# Reshaping an antibody Fv against a HicB-like antitoxin

The target was a protein from Desulfovibrionaceae containing a HicB-like antitoxin domain.

Target sequence: MKRPYPAILHTDDGTSYGVTIPDLPGCFTSGDTLDQALAAVQEAVEACLFDAGEAPQASPATDVLGMAEAEGGLLAFVEVDLSFLDQNLG

Starting Fv: VH: QVQLQESGPGLVKPSETLSLTCTVSGYSISSNYAWGWIRQPPGKGLEWIGSIFHKSFKSYNPSLKTRVTISVDTSKNQFSLKLSSVTAADTAVYYCARSEFGTDVAEKKYRFVIDIWGQGTMVTVSS VL: QSALTQPPSASGSPGQSVTISCTGTSSDVRLGDNVSWYQQHPGKAPKLMIYEVSKRPSGVPDRFSGSKSGNTASLTVSGLQAEDEADYYCSSPKNIFRPVFGGGTKLTVL

The site spanned the target's strands around H10 and F28, the neighbouring loops, and a helical stretch bearing M67 and E71. Numbering is sequential along each chain, not by antibody convention. All structures and outcomes here were computed, and none was checked by experiment.

## Round 1: heavy-chain S56K, light-chain N95K

Compared with the starting Fv, this pair was predicted to bind better, and it became the working design. The pose shifted. In CDR-H2, heavy-chain K56 traded serine's hydrogen bonds to target S30 for a salt bridge with E43. Light-chain K95 left target E71 and hydrogen-bonded to the T11 backbone. Either lysine could have helped.

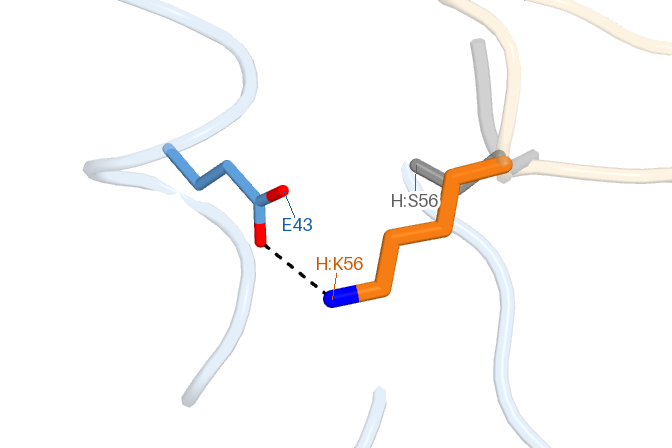
Heavy-chain S56K near target E43, with the old side chain gray, the new one orange and target residues blue. Only one of the repeated predictions is pictured each time, with dashes for its possible hydrogen bonds; the discussion ignores those that don't recur across predictions.

## Round 2: heavy-chain H54G and K56S, light-chain K95N

Predicted affinity came out about level, so the working design stayed. The pose moved, and the restored serine and asparagine regained target S30 and E71, respectively. Heavy-chain G54 only grazed target F28, whereas histidine had bonded to the G26 backbone and contacted A47 and C48. Two different arrangements apparently served similarly well.

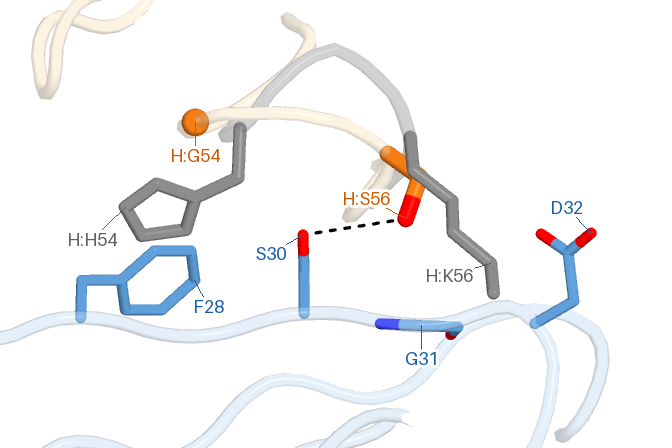
Heavy-chain K56S and H54G with target F28, S30, G31 and D32.

## Round 3: heavy-chain F53M, F57Y and T103N

The predicted verdict was improved binding, and all three changes were carried forward. In a shifted pose, heavy-chain M53 kept phenylalanine's contact with target F28. Heavy-chain Y57 lay across target H10, T11, S16 to G18 and F28, adding a hydrogen bond to the D12 backbone.

In CDR-H3, heavy-chain N103 replaced threonine's bond to the target P22 backbone with bonds to T20 and E71. An amide can both donate and accept hydrogen bonds, which plausibly suited this polar pair, though no change was tested alone.

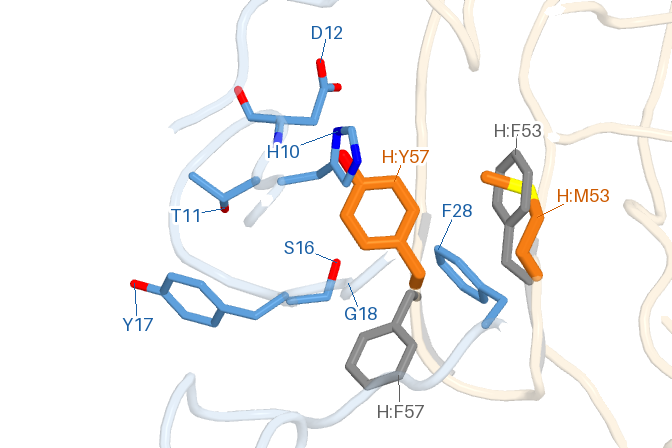
Heavy-chain F57Y and F53M with target H10, D12, Y17 and F28.

## Round 4: heavy-chain Y57I and F101G

These changes weakened predicted binding sharply and were dropped. No reliable pose emerged. Both original rings had rested on target F28, and the tyrosine had also covered the neighbouring strands. Branched isoleucine and tiny glycine probably could not replace those flat surfaces.

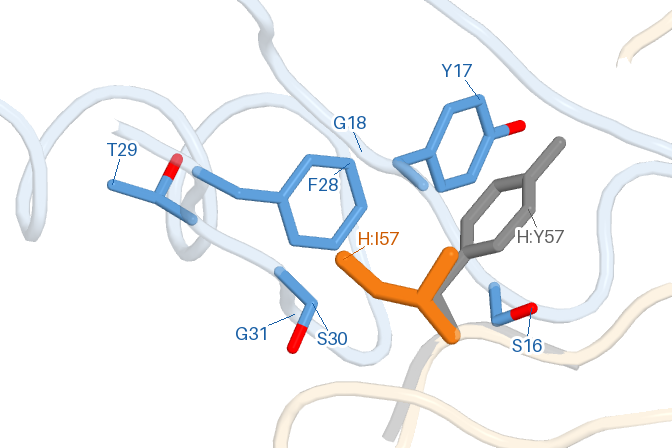
Heavy-chain Y57I overlaid on the earlier pose, near target Y17, G18 and F28.

## Round 5: heavy-chain H54R and Y60I, light-chain I96Y

For this variant, predicted affinity fell steeply, and it was set aside. The pose shifted as heavy-chain R54 bonded to the target backbone at G26 and F28, abandoning histidine's bonds to S30. Heavy-chain position 60 lost its bond to target D12, and light-chain Y96 moved from target E71 to H10, G18 and F28. The new contacts apparently did not repay the losses.

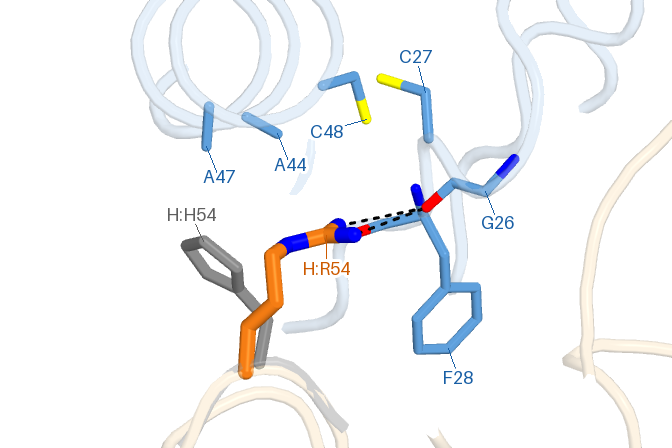
Heavy-chain H54R with target G26, F28, A47 and C48.

## Round 6: heavy-chain H54G, light-chain I96K

Against the working design, this pair was predicted to bind far worse and was discarded. Its placement was uncertain. Histidine had contacted target F28 to S30, and isoleucine target E71. Glycine had been tolerated in round 2, casting some suspicion on the lysine, although the background differed.

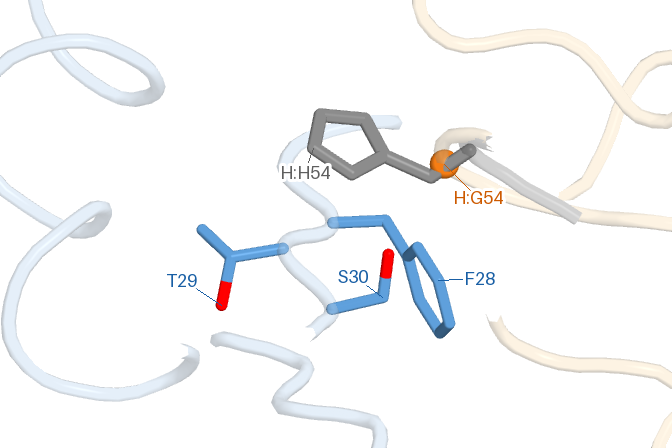
Heavy-chain H54G with target F28, T29 and S30.

## Round 7: heavy-chain K58S, Y60W and V105T

Predicted affinity went far down, with no dependable pose, and nothing was kept. Heavy-chain K58 and Y60 had used their backbones to bond to target S16 and D12. Heavy-chain V105 had nestled among target P22, D23, S59, D63 and M67. Threonine has a similar shape, but its hydroxyl may have been costly to bury there.

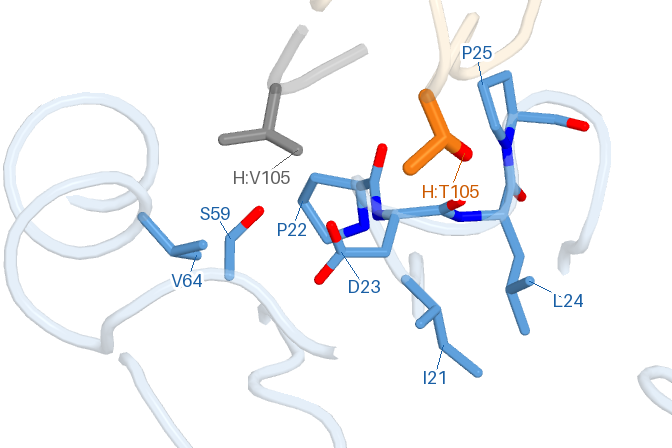
Heavy-chain V105T overlaid on the earlier pose, near target P22, D23 and S59.

## Round 8: heavy-chain Y57K and N103L

Binding was judged much worse in the prediction, leaving the working design unchanged. The complex could not be modelled convincingly. Lysine lacked the ring that had covered the target's strands, and leucine could not reproduce asparagine's side-chain bonds to target T20 and E71. Either loss might have sufficed.

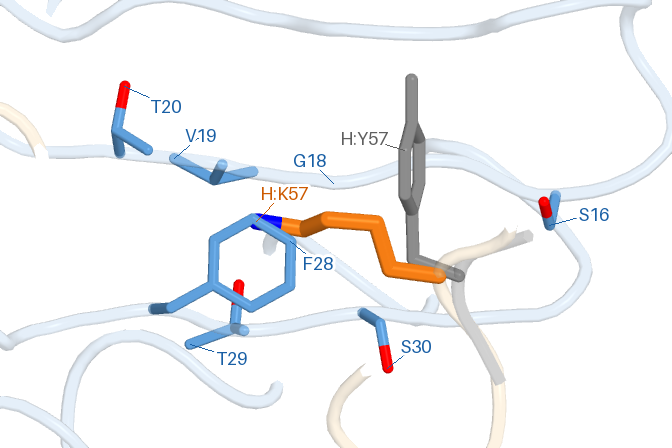
Heavy-chain Y57K overlaid on the earlier pose, near target G18, T20 and F28.

## Round 9: heavy-chain H54T, K56S and R111W

Together these changes strengthened predicted binding and entered the working design. Heavy-chain T54 kept contact with target F28 but gave up histidine's bonds to S30. Heavy-chain S56 lost lysine's salt bridge, by then with target D32, and bonded to S30 and the G31 backbone instead. A short polar residue may have fitted this strand closely.

Heavy-chain Y110 gained a bond to the target A70 backbone. Neither residue at heavy-chain 111 made lasting target contact, so the contacts did not explain any contribution from tryptophan.

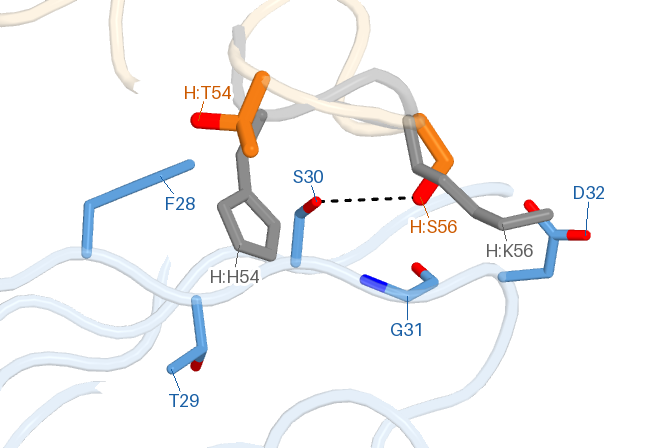
Heavy-chain K56S and H54T with target F28, S30, G31 and D32.

## Round 10: heavy-chain S56A and D104N, light-chain F97N

Predicted affinity fell for this variant, which was not retained. Heavy-chain A56 kept the backbone bond to target S30 but lost the bond to G31, while heavy-chain N104 still touched target P25. Light-chain N97 lost phenylalanine's packing against target H10 and F28, and neighbouring I96 let go of target E71. The missing ring was a plausible cause.

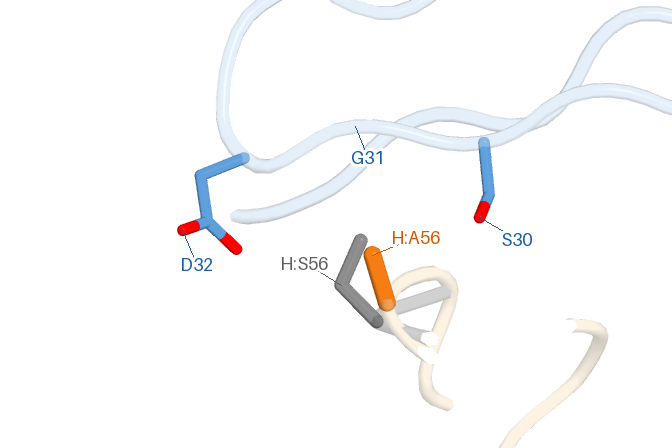
Heavy-chain S56A with target S30, G31 and D32.

## Round 11: heavy-chain S59K, light-chain F97R

This pair was expected to bind far worse than the working design and was dropped. No trustworthy pose was found. Heavy-chain S59 had only brushed target D12, and offering that acid a lysine did not rescue the variant. Charged arginine probably substituted poorly for the ring against target H10 and F28.

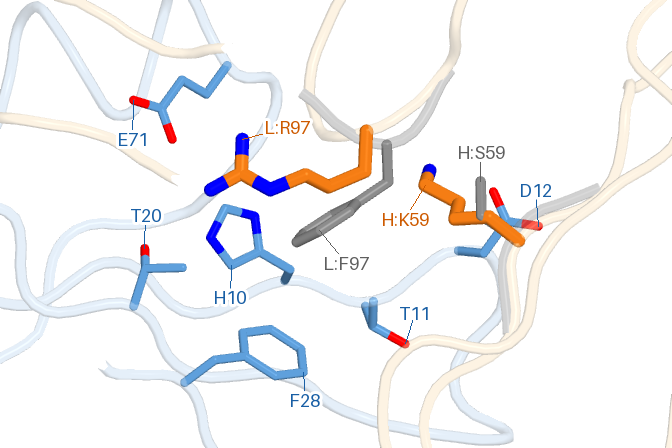
Light-chain F97R and heavy-chain S59K overlaid on the earlier pose, near target H10, D12 and F28.

## Round 12: heavy-chain M53S and S59T, light-chain F97G

Computed affinity dropped sharply, the pose was unresolved, and the changes were discarded. The serine-to-threonine swap near target D12 was chemically mild. The other two removed hydrophobic side chains from target F28, probably leaving its ring poorly covered.

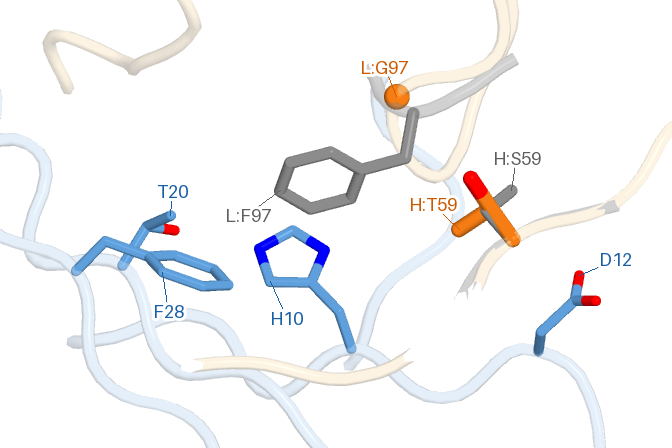
Light-chain F97G and heavy-chain S59T overlaid on the earlier pose, near target H10, D12 and F28.

## Round 13: heavy-chain N32W and V105P, light-chain I96K

The modelled verdict was much poorer binding, without a reliable pose, so the working design stood. In CDR-H1, bulky tryptophan replaced the asparagine bonded to the target G26 backbone. Heavy-chain V105 and light-chain I96 had paired backbone to backbone with target P22 and E71, respectively. Proline lacks an amide hydrogen and restricts a loop, which may have broken the P22 pairing.

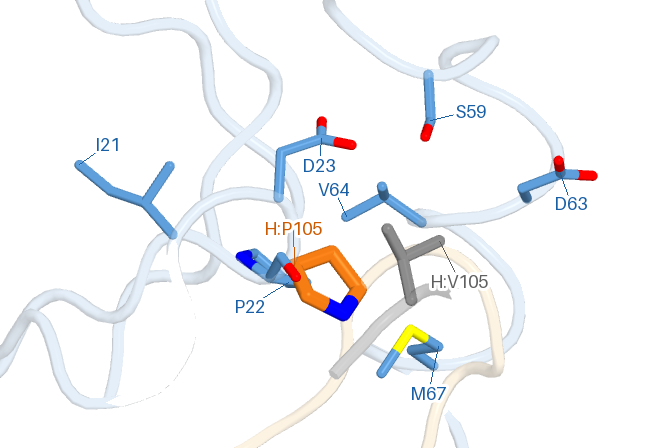
Heavy-chain V105P overlaid on the earlier pose, near target P22, D23, D63 and M67.

## Round 14: heavy-chain Y110R, light-chain F97D

These changes greatly weakened predicted binding and were not kept. Placement was again uncertain. Charges replaced two rings, the tyrosine against target A70 and E71 and the phenylalanine against target H10 and F28. Any attraction between arginine and E71 apparently could not offset the lost packing.

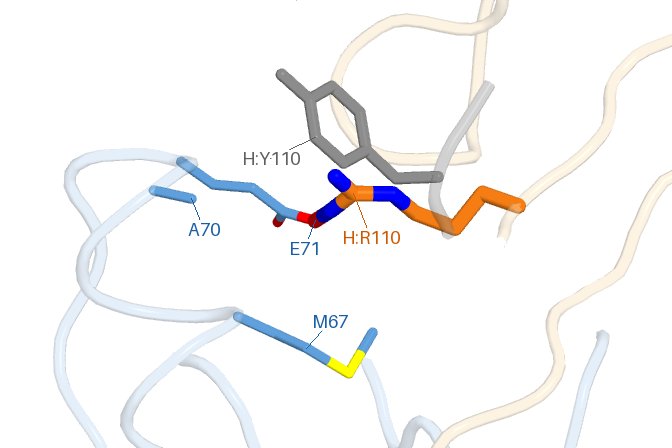
Heavy-chain Y110R with target M67, A70 and E71.

## Round 15: heavy-chain N32G and Y57I, light-chain I96G

Predicted affinity fell far below the working design's, and this variant, which had no credible pose, was dropped. The glycines removed side chains that had met target G26 and E71, and may have loosened their loops. As in round 4, isoleucine displaced the broad ring over the target's strands.

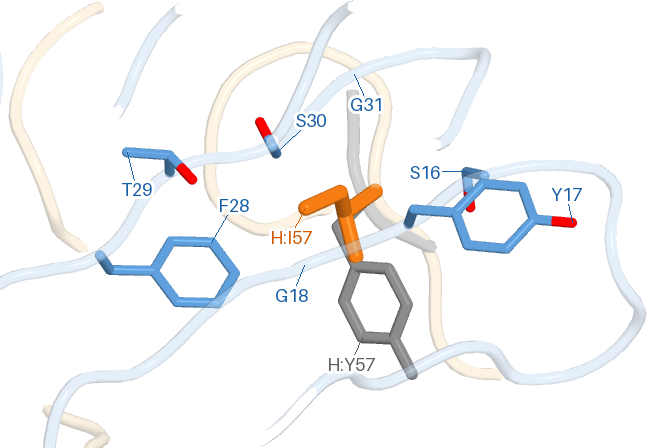
Heavy-chain Y57I overlaid on the earlier pose, near target S16, Y17, G18 and F28.

## Round 16: heavy-chain N32Y and V105H, light-chain K95Y

Relative to the working design, this variant was predicted to bind far worse and was rejected. It gave no convincing complex. Rings replaced the asparagine at target G26, the valine beside target P22 and the lysine against target E71 and G72. Crowding was possible, particularly in valine's enclosed space.

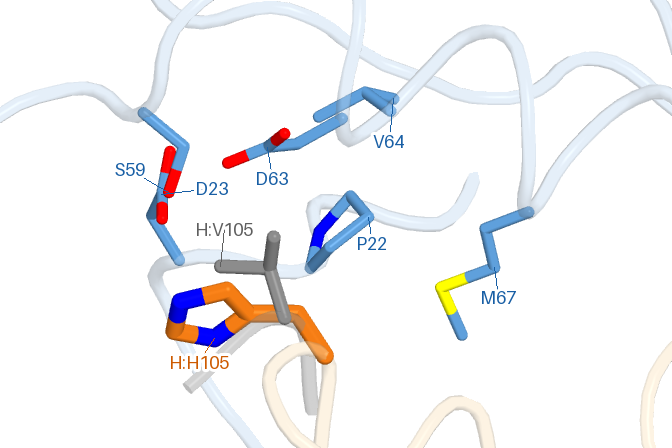
Heavy-chain V105H with target P22, D23, D63 and M67.

## What the target wanted from a binder

The best design came from round 9 and was predicted to bind far better than the start, with a confidently modelled interface. It carried heavy-chain F53M, H54T, F57Y, T103N and R111W, plus light-chain N95K.

Final Fv: VH: QVQLQESGPGLVKPSETLSLTCTVSGYSISSNYAWGWIRQPPGKGLEWIGSIMTKSYKSYNPSLKTRVTISVDTSKNQFSLKLSSVTAADTAVYYCARSEFGNDVAEKKYWFVIDIWGQGTMVTVSS VL: QSALTQPPSASGSPGQSVTISCTGTSSDVRLGDNVSWYQQHPGKAPKLMIYEVSKRPSGVPDRFSGSKSGNTASLTVSGLQAEDEADYYCSSPKKIFRPVFGGGTKLTVL

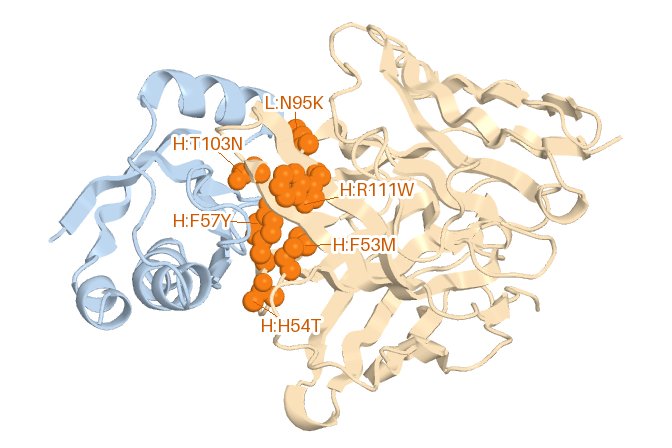
The final complex, with the target pale blue, the binder pale orange and side chains differing from the start as orange spheres.

The predictions favored hydrophobic cover around target F28 and H10, with methionine at heavy-chain 53 and aromatic rings at heavy-chain 57 and 101 and light-chain 97. They favored compact valine at heavy-chain 105 beside target P22, and heavy-chain Y110 and light-chain I96 against target E71.

Among polar contacts, they favored heavy-chain N32 at target G26, heavy-chain N103 at target T20 and E71, and small heavy-chain T54 and S56 along the target's F28 to G31 strand. Heavy-chain K58 and Y60 added backbone bonds to target S16 and D12.

The predictions argued against replacing the interface rings with small, branched or charged residues, and against disturbing heavy-chain N32 and V105 or light-chain I96. Because changes always came in groups, each single-position preference remained an inference.